# Mutating a minibinder against the toxin Doc

The target was the bacterial toxin Doc.

Target sequence: MYYLTEDDIILLNTFLIKKYSPKEQIDVVEPTSLHMTVESPKQYVFGEELYPSIYLKAANLYRNIVMKHIFHNGNKRTAFMALNVFLRKNSLHLKVDSDEAVEFTVRIATERLEEEEIAKWIERHIE

Starting binder: SPYETLIFIARMPKNGFDDAESIKVFYSLIFNVPIEKVTPEAVQMVVDFYKRRKAEGLFDDDDNNAAAKLQ

In silico complex, binder last:
């Protein structure tokens, strides 16, 4: 099982701002939230994994980056790319229409979707 | 497979291989190599692989990138 680090997520945010919105500020606004975001998918409760499937781990990572306002800019953009990189490091490939991916990413924030629903969406879009 | 990983790297940047920094970033992330240790040879390998796949018509649907559309 391969996980992203804080530095990986910061690198993605920095890269995505420079490439797609270069006039936006690059900054980690919530460093404690970033730390908890990278640790959360690895957590155990009562000796059992809190997120026992790759899809739940991916959903947890993705949801946290969308919702926790870790960065000054590019949180949704960074969340979606982090999801793709996480899955790929674990030999899974997400294939989804970009308009659908944008809409779903926004729904996570506006509807406060839970990890179980997000995990089902991820799973049905794995090639 | 390393082959499928190279395809994945080649697709992440919207404009492909006109940006060596994009290639270094995704190579670093996927292969767990510090970005400053990504060699020019590694970058060239990805570029050459991308060019071959593109010439073969194997990159369809690459113009729609959710990252470009999100905030």

All structures and outcomes described here were predicted by computation, and none was measured in an experiment.

## 1. L29→K/I35→V

For the L29→K/I35→V variant, the predicted interface with Doc was far weaker than the starting design's. Binder L29, on helix 2, had nestled among Doc's D8, L11, L12 and V85, with a backbone hydrogen bond to K89, while the binder's loop residue I35 only grazed target L11. The candidate could not be placed reliably. I suspected the charged lysine in a largely hydrophobic patch, though the mutations were not separated.

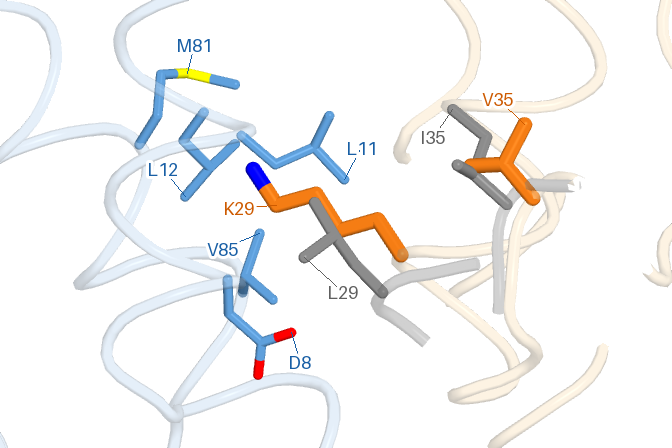
L29→K/I35→V overlaid on the earlier pose near Doc's D8, L11, L12, M81 and V85, with old side chains gray, new ones orange and target residues blue. These views use one predicted model apiece and draw its polar contacts as dashes; only those that persist from model to model count as bonds in the text.

## 2. L29→G/A68→L

With L29→G/A68→L, the consequence for predicted binding was a steep decline. Glycine removed the side chain that had covered Doc's L11, L12 and V85, and leucine added bulk where A68, in the binder's C-terminal loop, had rested against target Y20. No trustworthy complex emerged. Glycine would leave the hydrophobic patch bare and could loosen helix 2, but A68→L may have contributed too.

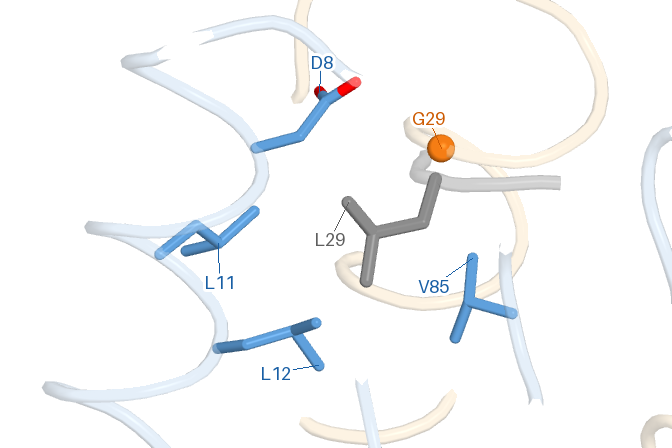
L29→G overlaid on the earlier pose beside Doc's D8, L11, L12 and V85.

## 3. A66→E

By the model's reckoning, A66→E made a weaker binder than the running best. This alanine in the C-terminal loop had lain against Doc's F80 and S98. The candidate's placement was uncertain, so I could only infer that a carboxylate, which is costly to strip of water, sat poorly beside the aromatic ring.

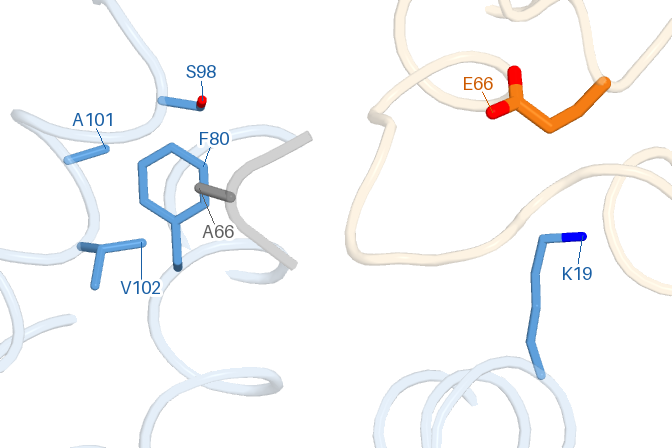
A66→E overlaid on the earlier pose near Doc's F80, S98, A101 and V102.

## 4. F8→M/P13→E

My read on F8→M/P13→E was probably no real difference in predicted affinity. On binder helix 1, F8 had leaned on Doc's N84 and R88, and methionine kept only the R88 contact. Binder P13 had just brushed target K19, and glutamate found no lasting partner. A flexible hydrophobic side chain seemed a passable substitute for the ring in this pairing, but neither mutation was kept.

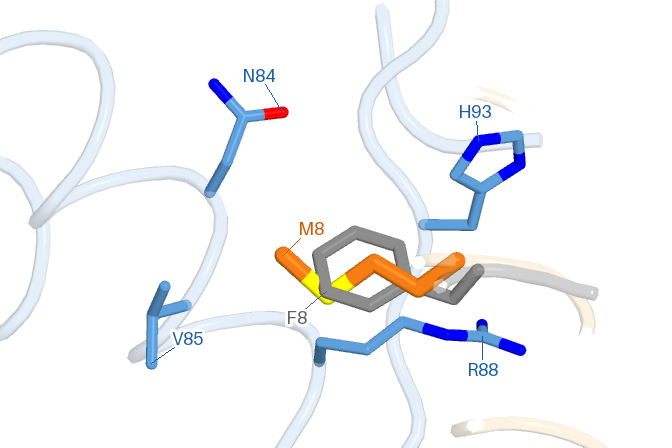
F8→M with Doc's N84, V85, R88 and H93.

## 5. K69→Y

Next to the running best, the K69→Y variant was predicted to bind worse. The lysine, in the binder's C-terminal loop, had formed a salt bridge with Doc's D99, hydrogen-bonded to S98 and lain against V102. The tyrosine candidate gave no dependable binding geometry. Losing the positive charge opposite the target's aspartate was the simplest explanation.

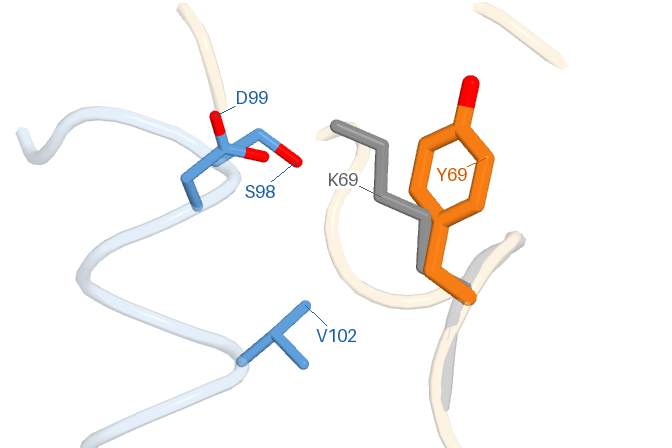
K69→Y with Doc's S98, D99 and V102.

## 6. E4→D/L29→H

The E4→D/L29→H mutant was expected to bind far less avidly than the running best. Binder E4, on helix 1, had shared a backbone hydrogen bond with Doc's R88, and the new complex was too uncertain to read. Lysine, glycine and now histidine at binder position 29 had all accompanied large losses. Each came with a second mutation, but together they suggested that Doc's L11, L12 and V85 needed an aliphatic partner.

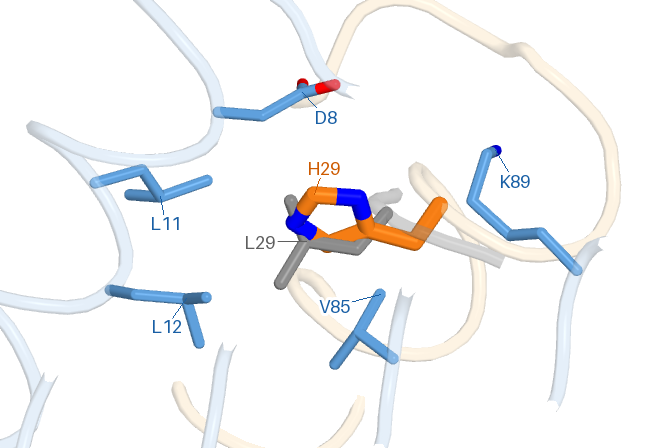
L29→H overlaid on the earlier pose among Doc's D8, L11, L12, V85 and K89.

## 7. E4→N/S22→D

For the E4→N/S22→D variant, the modelled interface was weaker. Binder N4 made no persistent contact where E4 had bonded to Doc's R88. On helix 2, D22 kept the serine's contact with target F15 and added a salt bridge to target K19, but binder D19 lost its own bridge to that lysine. Binder I30 also came off target R88, and binder N65 lost its hydrogen bond to target Y20. The new ion pair thus looked like an exchange with no net benefit.

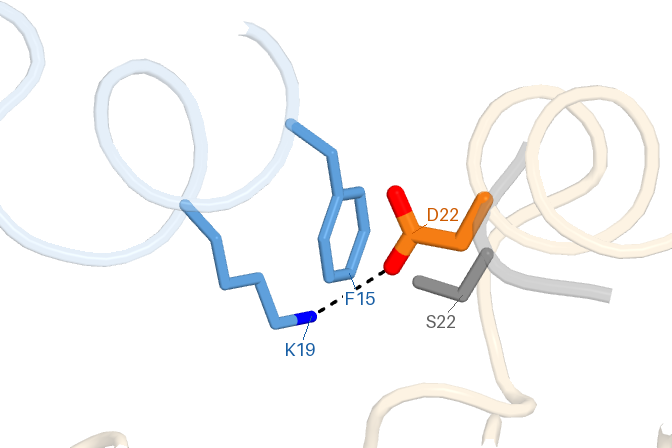
S22→D with Doc's F15 and K19.

## 8. K14→R

With K14→R, the result was that predicted binding held about level. The lysine, on binder helix 1, had only skimmed Doc's K19 and Y20, and arginine settled on no target residue. A swap that preserved charge at the fringe of the interface apparently mattered little, and it was not carried forward.

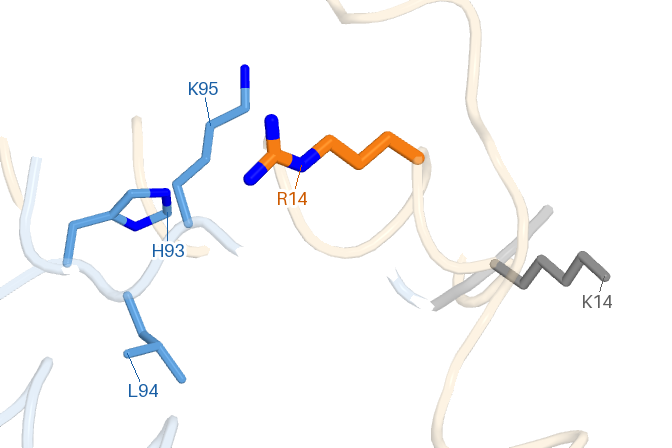
K14→R with Doc's H93, L94 and K95, the old binder overlaid on the new pose.

## 9. L70→D

The model judged the L70→D variant a weaker binder than the running best, which was still the starting design. Near the binder's C-terminus, L70 had tucked among Doc's K76, R77, F80, V102 and T105, with a backbone hydrogen bond to R77. The aspartate candidate found no convincing position. Despite its basic residues, this site seemed to prefer a nonpolar group, as the long hydrocarbon stems of lysine and arginine often allow.

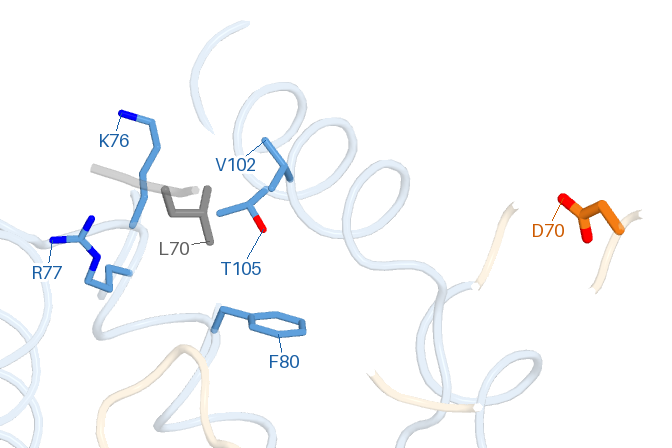
L70→D overlaid on the earlier pose among Doc's K76, R77, F80, V102 and T105.

## 10. F17→Y/K37→D

I read F17→Y/K37→D as a probable gain in predicted affinity. In the loop after binder helix 1, F17 had made no consistent contact, whereas tyrosine lay against Doc's F15, K19 and Y20 and hydrogen-bonded to Y20. Binder position 37, in another loop, had no stable target partner before or after.

Binder G16 gained a backbone hydrogen bond to target K19, and binder D61 a salt bridge to target K95. Meanwhile the binder's E4 lost its backbone bond to Doc's R88, and its M12 left Doc's M81. Tyrosine, offering both a ring and a hydroxyl, was the likelier cause, though it was never tested alone. Both mutations entered the running best.

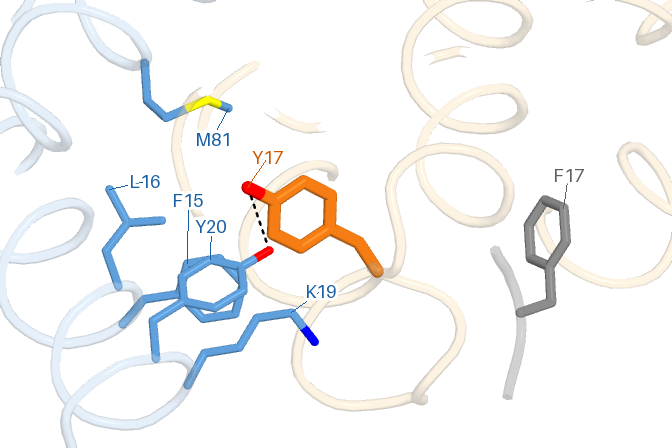
F17→Y with Doc's F15, L16, K19, Y20 and M81, the old binder overlaid on the new pose.

## 11. E4→N

Compared with the new running best, E4→N alone bound worse in the prediction. Binder E4 had by now formed a salt bridge with Doc's R88, which the shorter, neutral asparagine scarcely reached. The bridge to target K95 also passed from binder D61 to D60, which sat close to the like charge of target E127. Either change could have cost affinity.

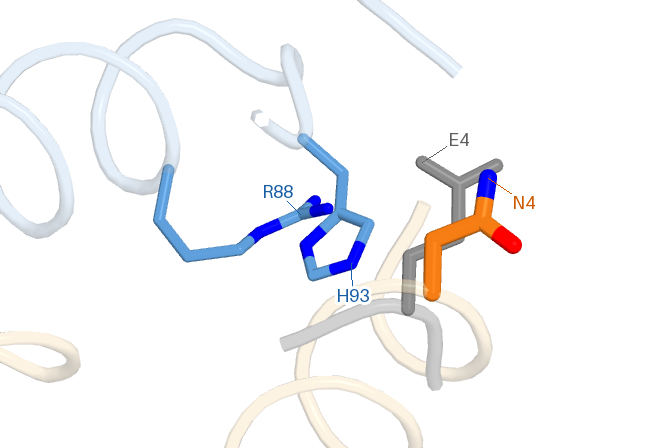
E4→N with Doc's R88 and H93.

## 12. N65→E

For the N65→E variant, the computed interface was much poorer. The asparagine, in the binder's C-terminal loop, had hydrogen-bonded to Doc's Y20. Glutamate is longer, charged and unable to donate a side-chain hydrogen bond, but without a reliable complex I could not tell which difference mattered.

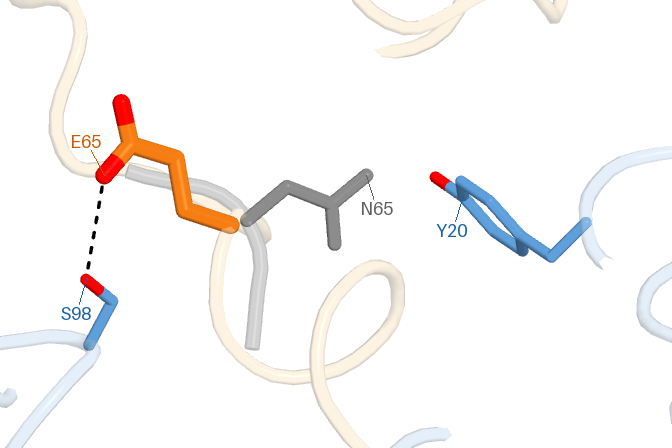
N65→E with Doc's Y20 and S98.

## 13. N65→R

With N65→R, the consequence was a large drop in predicted binding. Again the candidate could not be positioned with confidence, leaving the fate of the bond to Doc's Y20 unknown. Since both charges fared badly, I inferred that this loop position depended on the compact, neutral amide of asparagine.

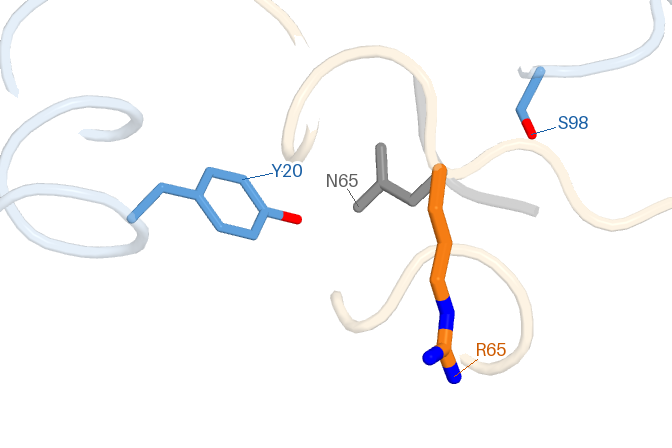
N65→R with Doc's Y20 and S98.

## 14. T5→D

By the model's reckoning, T5→D made a stronger binder than the running best. The threonine on helix 1 had been in only marginal contact with Doc's R88, and aspartate formed a salt bridge with it. Binder F8 gained packing against target N84 and V85, and binder P13 against target K19. In return, the binder's G16 lost its bond to that lysine, and its Y17 slipped off Doc's F15 and K19. The new charge pairing plausibly outweighed those losses, and D5 was carried forward.

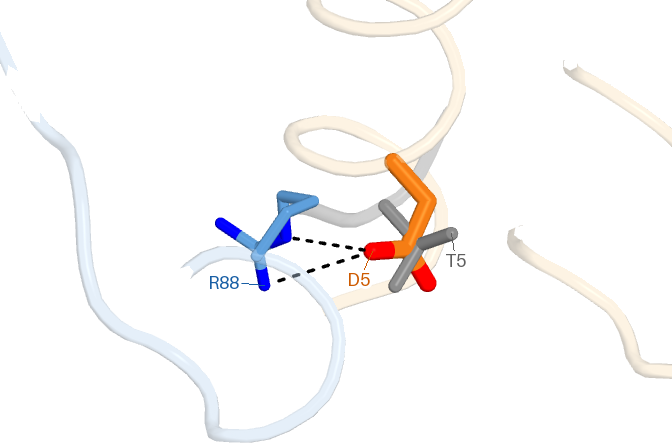
T5→D with Doc's R88.

## 15. P13→M

My read on P13→M was a probable large gain in predicted affinity. The proline had touched Doc's F15 and K19, yet methionine held no steady contact, so local packing did not explain the result. Proline lacks the backbone NH that a helix uses for hydrogen bonding, and replacing it may have let helix 1 and the following loop settle differently.

Elsewhere, binder R11 gained a salt bridge to target E127, while binder G16 and Y17 recovered their contacts with target K19 and F15, respectively. The binder's E4 lost its bridge to Doc's R88, and its F26 and A67 lost their respective packing on Doc's L12 and M81. This candidate became the running best.

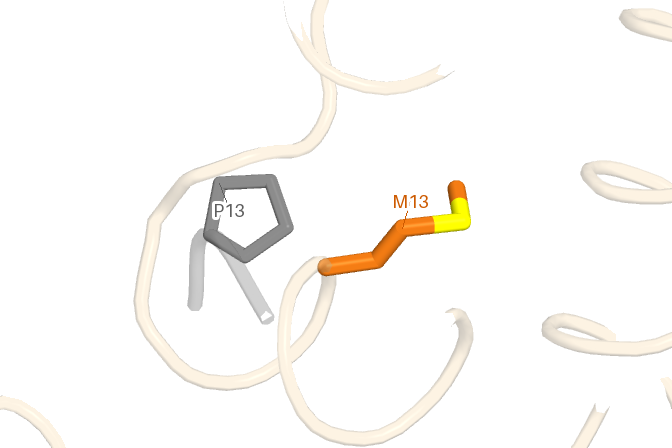
P13→M with the old binder overlaid on the new pose and no target residue near enough to draw.

## 16. E4→D/A66→M

I read E4→D/A66→M as a probable loss in computed affinity. Binder E4 had been hydrogen-bonding to Doc's H93, whereas the shorter aspartate merely grazed target R88. Binder M66 kept alanine's contacts with target F80 and S98 but lost A101, and a renewed salt bridge from binder D19 to target K19 did not compensate. Too little reach at position 4 or too much bulk at 66 could have been responsible.

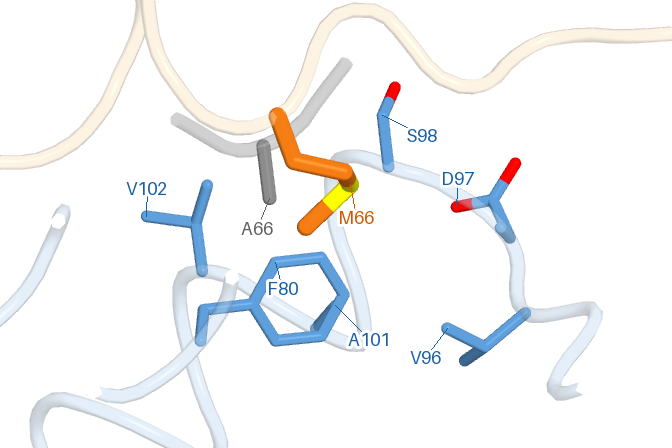
A66→M with Doc's F80, V96, D97, S98, A101 and V102.

## 17. F8→L

Next to the running best, the F8→L variant was modelled to bind far worse. The ring had spanned Doc's N84, V85 and R88, and leucine reached only R88. Binder E4 traded its hydrogen bond with target H93 for a salt bridge to R88, and binder A66 lost target A101. Reduced coverage was a plausible cause, although methionine had also touched only R88 without penalty. Its unbranched chain may have adapted better, or the ring may have mattered less in that earlier design.

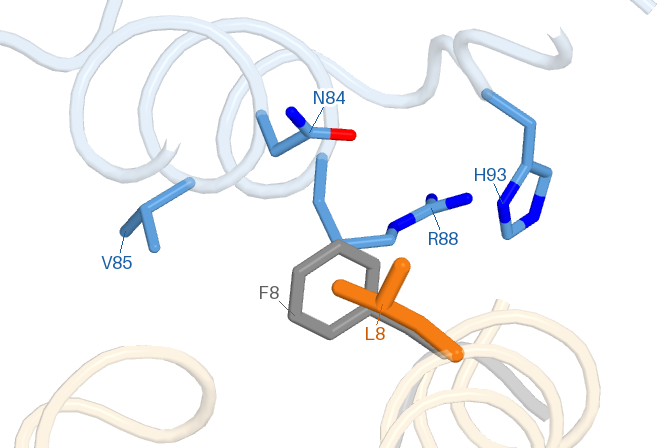
F8→L with Doc's N84, V85, R88 and H93.

## 18. A68→Q

The A68→Q mutant was expected to bind about as well as the running best. Glutamine rested against Doc's Y20 as alanine had, and binder D19 regained its salt bridge to target K19. This loop position apparently had room for a longer polar side chain but drew no clear benefit from it, so alanine stayed.

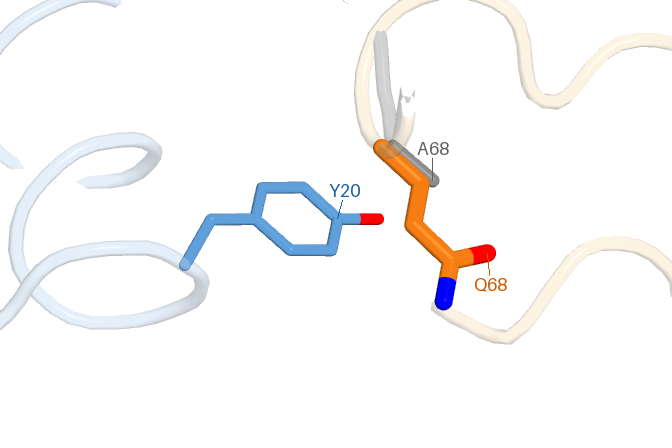
A68→Q with Doc's Y20.

## The final design and what Doc wanted from a binder

The best design overall was candidate 15, carrying T5→D/P13→M/F17→Y/K37→D. It had a confidently modelled interface and was predicted to bind far better than the starting design.

Final binder: SPYEDLIFIARMMKNGYDDAESIKVFYSLIFNVPIEDVTPEAVQMVVDFYKRRKAEGLFDDDDNNAAAKLQ

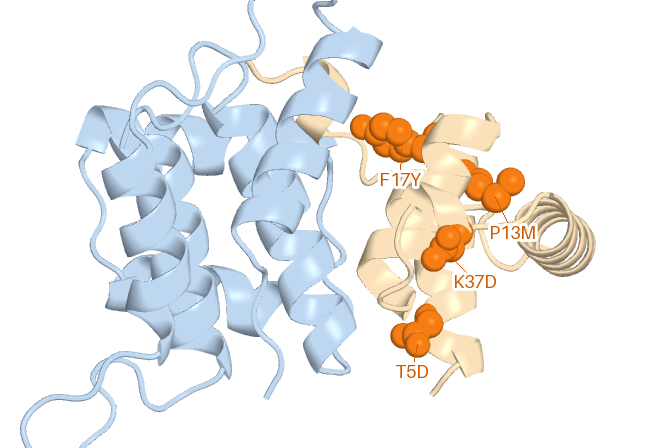
The final complex, with Doc pale blue, the binder pale orange and side chains that differ from the start as orange spheres.

The predictions favored a hydrophobic face on the binder's helices. Leucine at 29 covered Doc's L11, L12 and V85, with binder V25 and F26 alongside on target F15, and phenylalanine at 8 spanned Doc's N84, V85 and R88. Around this face they favored aspartate at 5 opposite target R88, glutamate at 4 within reach of target R88 or H93, and methionine over proline at 13. Tyrosine at 17 probably helped by engaging target Y20, though it arrived together with K37→D.

In the binder's C-terminal loop, they favored a neutral amide at 65 for Doc's Y20, a small side chain at 66 against its F80, a positive charge at 69 for its D99, and leucine at 70 among its K76, R77, F80 and V102. Binder positions 14 and 68 tolerated the single mutations tried.

On this predicted evidence, the changes to avoid were polar residues or glycine at 29, acids at 66 and 70, long charged residues at 65, tyrosine at 69, leucine at 8 and probably any shortening at 4. An added salt bridge was no guarantee of improvement when other contacts gave way.